Scientist: The target is an HPt domain-containing protein from Burkholderiales, or possibly one domain of it: MKQFFHTLTGLQGGIGLYKEGIDEFLLSHGYPRYKEEVEAIRDGLEDLGLYEVVRGAIDRSEVLVREGQFEEAEMLVLEANRKLSKASGVDDDLRRLYKSAND

The starting minibinder is: SEKEEYKEILYLLLEEYGDDFDDESKDYLRENIDNLSPKSLRILVEFGKDDPSFLKSAFLFAISKKVSLDKAASVMVRQYRRVFDQ

Colleague: All structures and binding effects discussed here are computed, not measured.

Scientist: What does M76F/V83I do to the starting binder?

Colleague: It is predicted to strengthen binding greatly and becomes the baseline. Both mutations sit in binder helix 5. M76 only grazes target H6 and T9, whereas F76 rests against both and reaches G10. I83 keeps target F5 and L78, trading R82 for T9 and Q12. These hydrophobic side chains probably fill the space better, though their shares of the gain can't be separated.

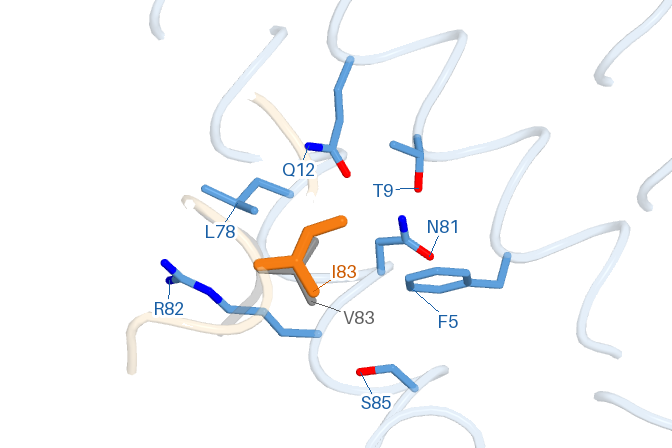
Binder V83I near target F5, T9, Q12 and L78, with the old side chain gray, the new one orange and target residues blue. Throughout, dashed lines are the polar contacts of just the one model drawn; a bond that most other predictions lack is treated as absent in the text.

Scientist: And Q86K, at the binder's C-terminus?

Colleague: It ranks about the same, so the baseline stays. Q86 lies against target R82, while lysine finds no lasting partner. That contact seems to matter little.

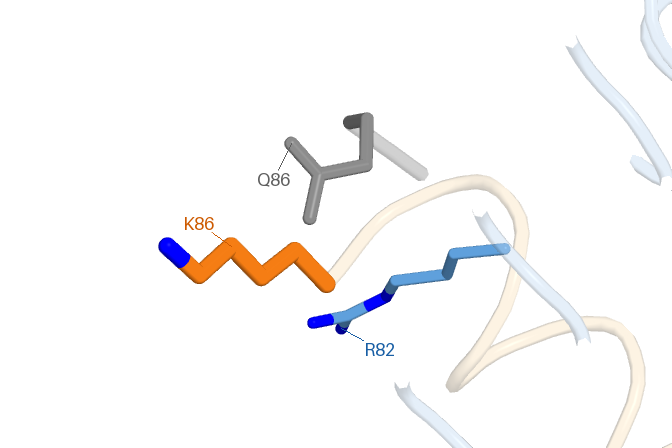
Q86K near target R82, with the old binder laid onto the new pose.

Scientist: What about D50H/K56L/Y80I?

Colleague: The predicted effect is negative, and the baseline holds. H50 in helix 3 moves closer to target L97, and position 56 in helix 4 only brushes target Q3 either way. Y80 in helix 5 spans target F5, H6, T9 and Y98 and hydrogen-bonds to H6, while isoleucine keeps just Y98. That loss may contribute, but the other mutations could too.

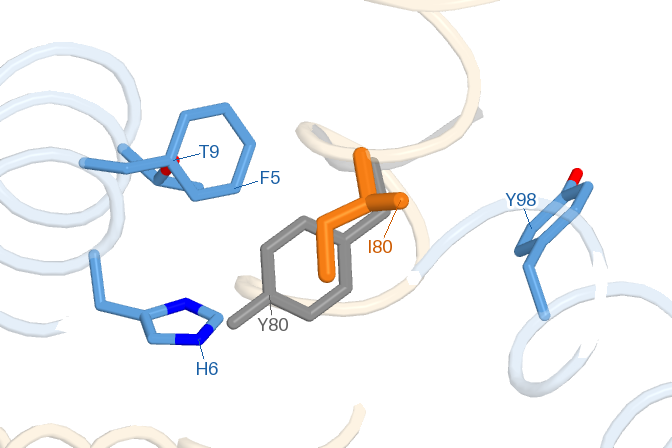
Y80I with target F5, H6, T9 and Y98.

Scientist: How does I43Y/E46I/F84L fare?

Colleague: The modelled interface improves, making this the new baseline. In helix 3, neither I43 nor E46 has a stable partner. Y43 now lies against target Y98 and A101 and hydrogen-bonds to N102, while I46 covers target S100 and A101. In helix 5, L84 gives up target F5 and a backbone hydrogen bond to R95, but still touches D91, L94, R95 and Y98. The wider coverage of the target's C-terminal helix is a plausible source of the gain.

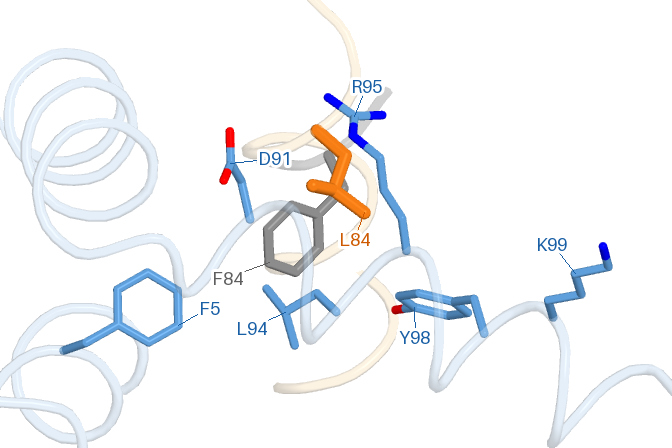
F84L with target F5, D91, L94, R95 and Y98.

Scientist: What happens with F54H in helix 4?

Colleague: It ranks worse and is dropped. Both rings touch target H6, but that residue's hydrogen bond shifts from binder D51 to S53, and binder Y80 no longer lies against it. A polar ring may suit this spot less than a hydrophobic one, though the contacts don't settle it.

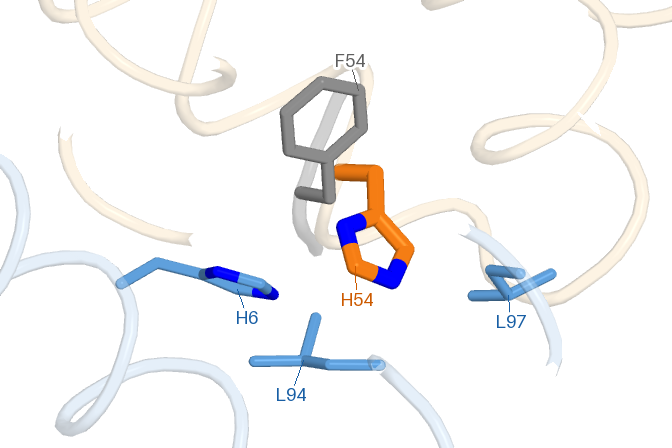
F54H with target H6, L94 and L97.

Scientist: And F76L?

Colleague: It is predicted to weaken binding, so F76 stays. Phenylalanine covers target H6, T9 and G10, whereas leucine reaches only T9. Glycine has no side chain and leaves the helix surface exposed, which a broad, flat ring probably covers better.

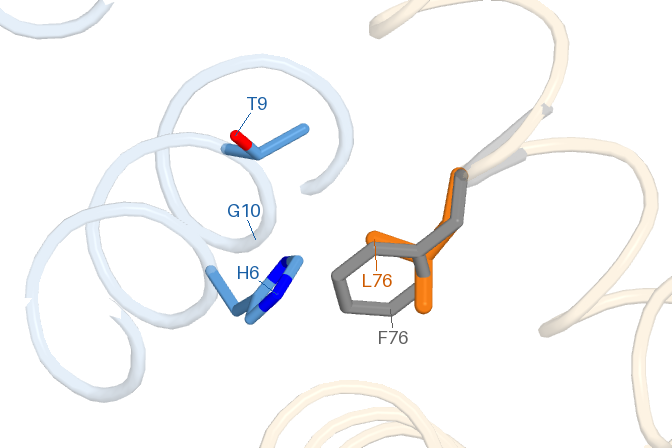
F76L with target H6, T9 and G10.

Scientist: What does S64N do in helix 4?

Colleague: The ranking is essentially unchanged, as is the baseline. Serine skims target F25, and asparagine skims both F25 and R33 without settling against either.

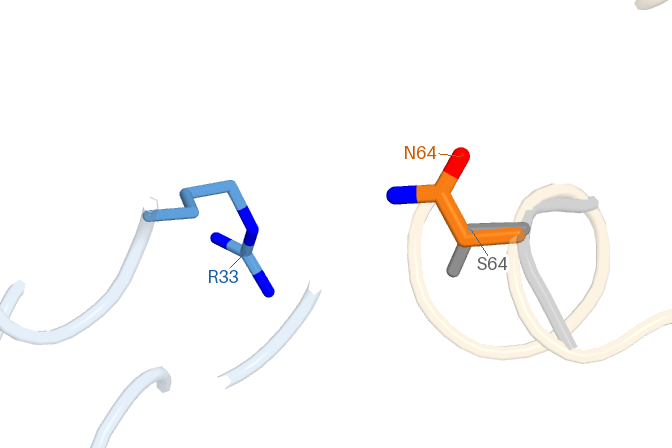
S64N beside target R33.

Scientist: How about R42H/Q79Y?

Colleague: The modelled interface deteriorates sharply, and neither mutation is kept. H42 in helix 3 preserves arginine's contact and backbone hydrogen bond with target A101. In helix 5, Y79 still touches target Q12 and G13 but hydrogen-bonds to E74 instead of Q12. Binder V75 also loses target G13, and binder I83 loses Q12. The ring may crowd its neighbours, although these shifts hardly explain so large a drop.

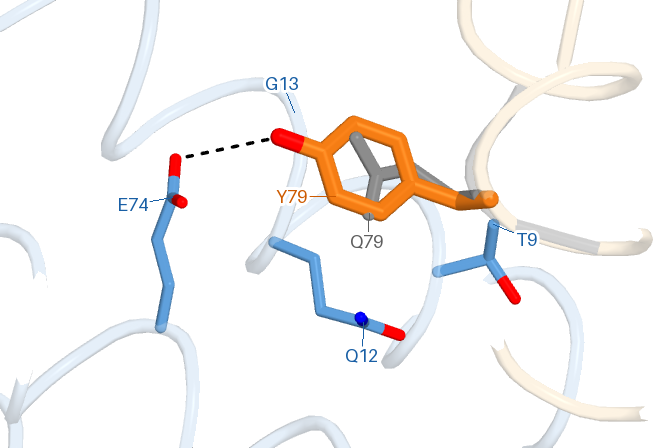
Q79Y with target T9, Q12, G13 and E74.

Scientist: What is the outcome of K65Y, in helix 4?

Colleague: The predicted effect is positive, and Y65 joins the baseline. Lysine forms a salt bridge with target D23. Tyrosine gives that up to nestle among target G14, L17, F25 and L26 and hydrogen-bond to Y34. Next door, binder S64 now touches target F25 and hydrogen-bonds to R33. This largely hydrophobic patch seems to reward a ring with a polar tip more than a charge.

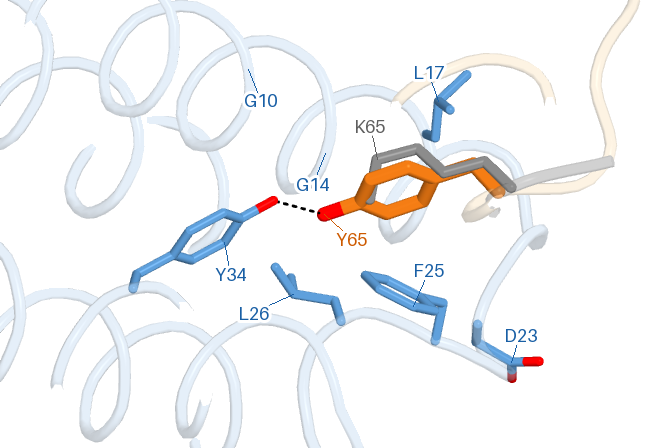
K65Y with target G14, L17, D23, F25, L26 and Y34.

Scientist: And L84R?

Colleague: That ranks worse, so leucine remains. L84 contacts target D91, L94, R95 and Y98, with a backbone hydrogen bond to R95. Arginine retains only Y98 and forms no salt bridge with D91. The site probably wants a nonpolar side chain, and target R95 may repel another positive charge.

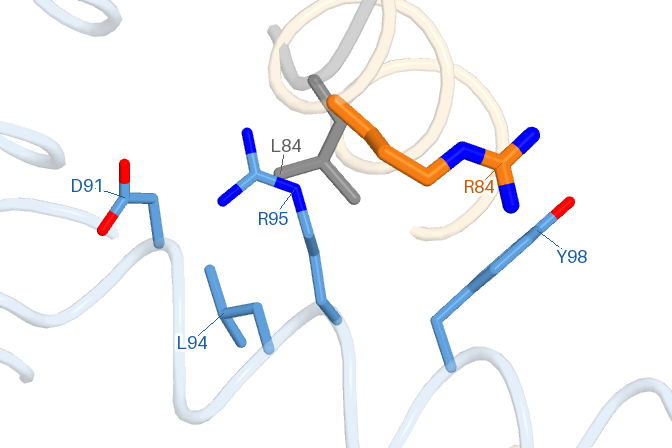
L84R with target D91, L94, R95 and Y98.

Scientist: What do you get with F47A/D51Y?

Colleague: Binding is predicted to weaken, and the baseline stands. A47 in helix 3 keeps target L97 but loses Y98. In the following loop, Y51 abandons aspartate's hydrogen bond to target H6, instead touching D93 and L97 and bonding to the D93 backbone. Binder Y43 also loses its bond to target N102. The new contacts apparently fail to repay the losses, and either mutation could be responsible.

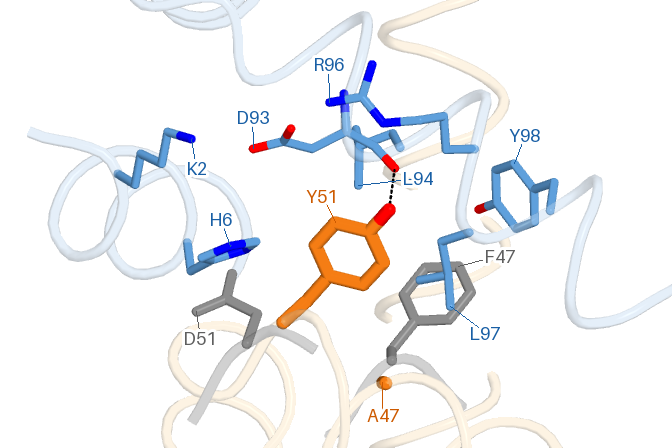
D51Y and F47A with target H6, D93, L97 and Y98.

Scientist: What about I46W/S64D/Y80K?

Colleague: It ranks far worse and is set aside. W46 trades target A101 for L97, and D64 turns a hydrogen bond with target R33 into a salt bridge. K80 keeps the hydrogen bond to target H6 but no longer lies against H6 or T9. It also puts a charge beside target F5, L94 and Y98, which could be costly, though no single cause is isolated.

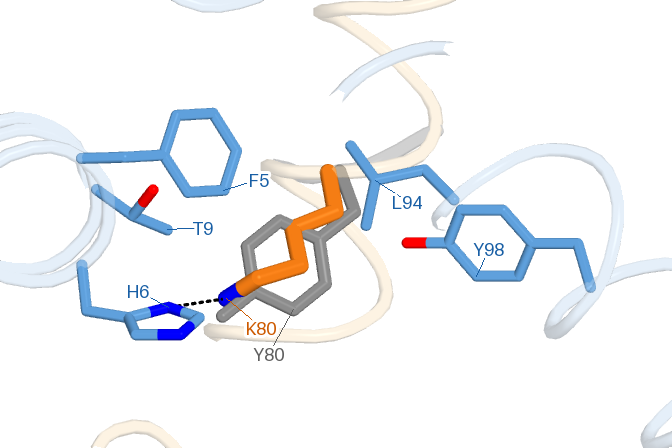
Y80K with target F5, H6, T9, L94 and Y98.

Scientist: How does Q79N/Y80V compare?

Colleague: This design ranks better and takes over as the baseline. Q79 hydrogen-bonds to target Q12 and E74, while the shorter asparagine bonds to T9 and Q12. Valine keeps target L94 and Y98 but gives up F5, H6 and T9, and binder S57 comes up against H6. So tyrosine's broad reach is dispensable here, which cautions against blaming the earlier Y80I design on its lost contacts. The compact pair may let helix 5 seat better, but neither mutation can be credited alone.

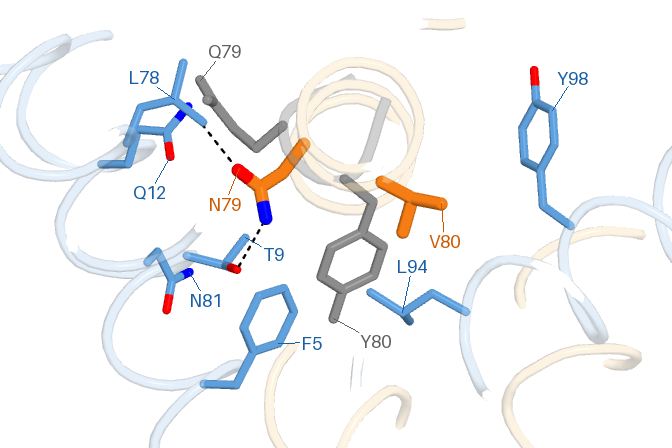
Q79N and Y80V with target F5, T9, Q12, L94 and Y98.

Scientist: And S57D/L60T/Y65R, all in helix 4?

Colleague: The predicted effect is strongly negative, so none carries forward. D57 loses serine's hydrogen bond to target Q3 but gains one to the T7 backbone and a salt bridge with R33. T60 largely withdraws from target R33. R65 pairs with target D23 and keeps F25, L26 and the Y34 bond, but leaves G14 and L17. Binder S64 also loses target F25 and R33. The salt bridges seem a poor exchange for close packing.

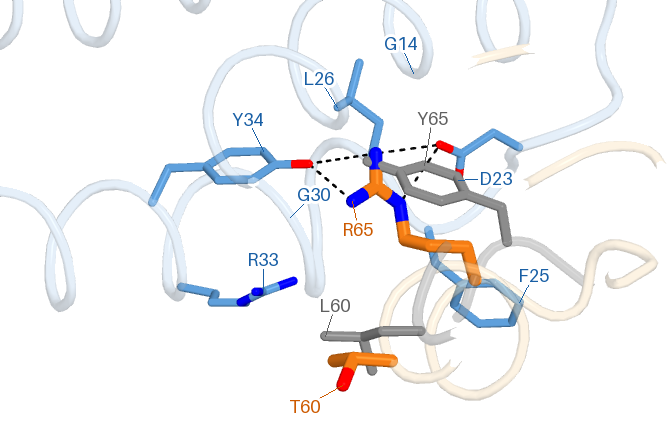
Y65R and L60T with target G14, D23, F25, L26, R33 and Y34.

Scientist: What does I46L/Y65M/N79L do?

Colleague: It is predicted to weaken binding considerably, leaving the baseline in place. L46 lets go of target S100 and A101 and only grazes L97. M65 touches target D23 and F25, losing G14, L17, L26 and the Y34 bond. L79 lies against target T9 and Q12, but its side chain cannot hydrogen-bond. With losses in three helices, the cost may well be shared.

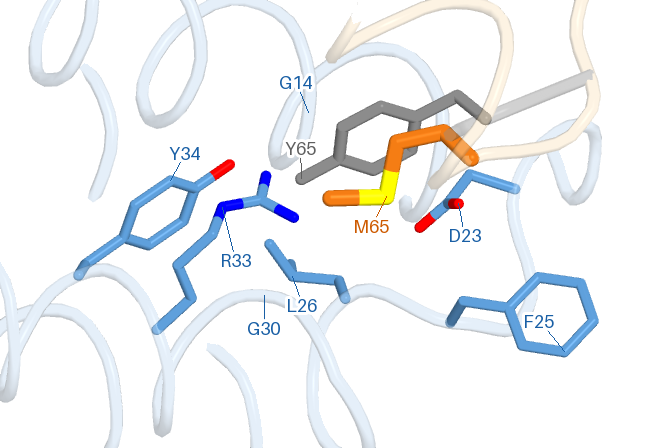
Y65M with target G14, D23, F25, L26 and Y34.

Scientist: How about D50E/F76L?

Colleague: The modelled interface deteriorates, and the baseline is retained. E50 touches target L97 just as aspartate does. L76 loses target H6 and keeps only T9, while binder Y43 and I46 also shed contacts. Since F76L ranks worse by itself, the missing ring is the likelier cause.

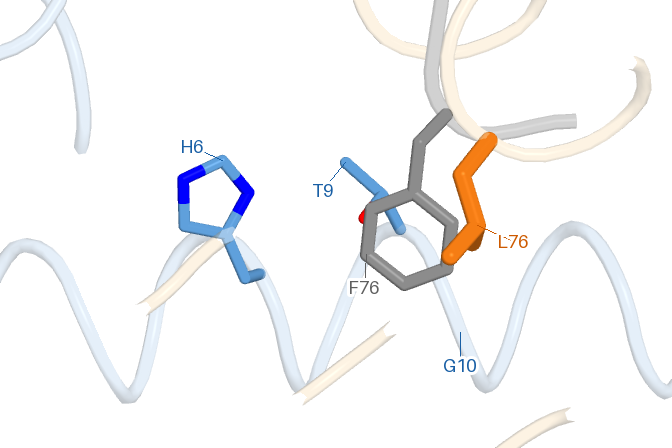
F76L with target H6, T9 and G10.

Scientist: And Y43R/F47L/Y65F?

Colleague: That design ranks much worse and isn't adopted. R43 loses target Y98 and the N102 hydrogen bond, making only glancing contact with A101 and N102. L47 keeps target L97 and Y98 and adds A101. F65 still occupies the hydrophobic patch but lacks the hydroxyl that bonds to target Y34. Both tyrosines combine packing with a hydrogen bond, and losing either could matter.

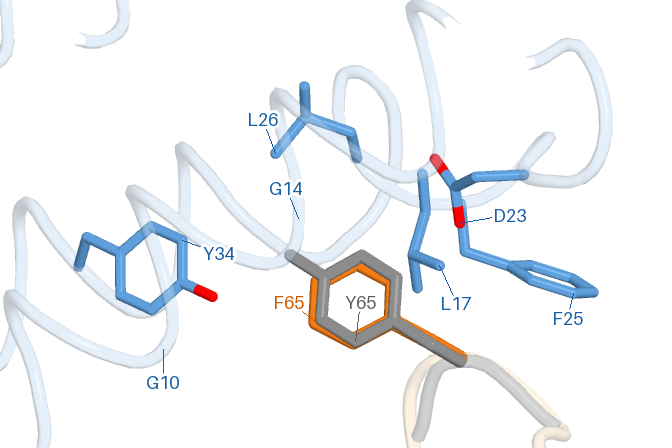
Y65F with target G14, L17, D23, F25, L26 and Y34.

Scientist: What happens with D50F/L60W?

Colleague: The predicted effect is large and negative, so both are discarded. F50 extends from target L97 to K2 and D93, and W60 from target R33 to F25 and Y34. Meanwhile binder Y43 loses target Y98, binder S57 loses H6, and binder S64 loses its bond to R33. The bulky rings touch more residues themselves but may displace the rest of the binder.

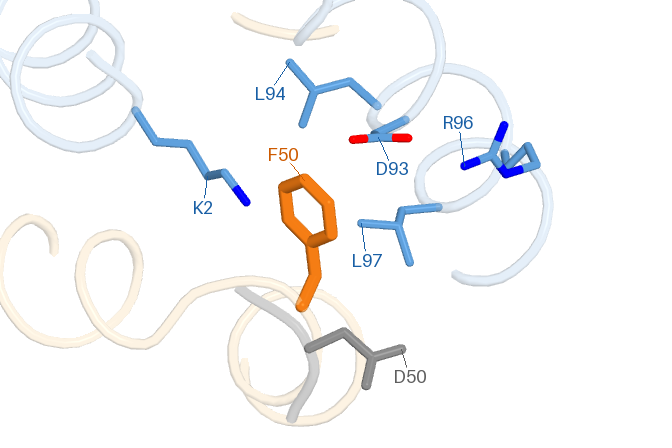
D50F with target K2, D93, L94, R96 and L97.

Scientist: And Y65H?

Colleague: It ranks worse, so tyrosine stays. Histidine keeps target L17 and F25 and hydrogen-bonds to D23, but loses G14, L26 and the Y34 bond. The salt bridge between binder K71 and target E20 disappears too. The smaller, more polar ring probably fills the patch less well.

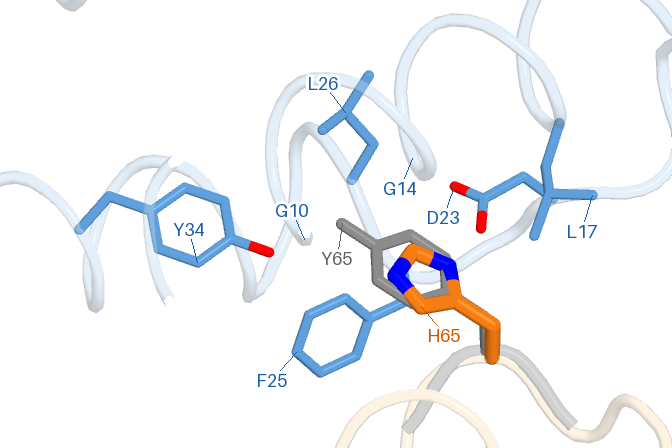
Y65H with target G14, L17, D23, F25, L26 and Y34.

Scientist: Which design is best overall?

Colleague: The one carrying I43Y/E46I/K65Y/M76F/Q79N/Y80V/V83I/F84L. It ranks far better than the start, and its interface is predicted with confidence. Its sequence is: SEKEEYKEILYLLLEEYGDDFDDESKDYLRENIDNLSPKSLRYLVIFGKDDPSFLKSAFLFAISYKVSLDKAASVFVRNVRRILDQ

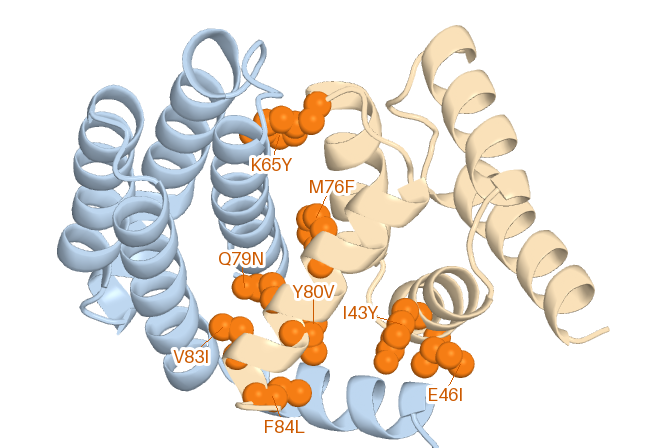
The final complex, with the target pale blue, the binder pale orange and side chains that differ from the start as orange spheres.

Scientist: So what does this target want from a binder?

Colleague: The predictions favor hydrophobic coverage edged with hydrogen bonds. The clearest evidence, from single mutations, supports tyrosine at binder position 65 for the patch around target L17, F25 and Y34, phenylalanine at 54 and 76 near target H6, and a nonpolar residue such as leucine at 84, against target L94 and Y98.

Combined mutations give less certain support to binder Y43 and I46, which join F47 along the target's C-terminal helix. They also favor a short, polar N79 for target T9 and Q12, paired with a small, nonpolar V80, and I83 against target F5.

The predictions disfavor histidine at binder 54 or 65, leucine at 76 and arginine at 84. Designs with bulky rings at both 50 and 60, or with tyrosine at 79 or lysine at 80, also fare poorly, though always with several mutations at once. Above all, avoid giving up snug hydrophobic packing for a salt bridge, or assuming that a side chain is better because it touches more of the target.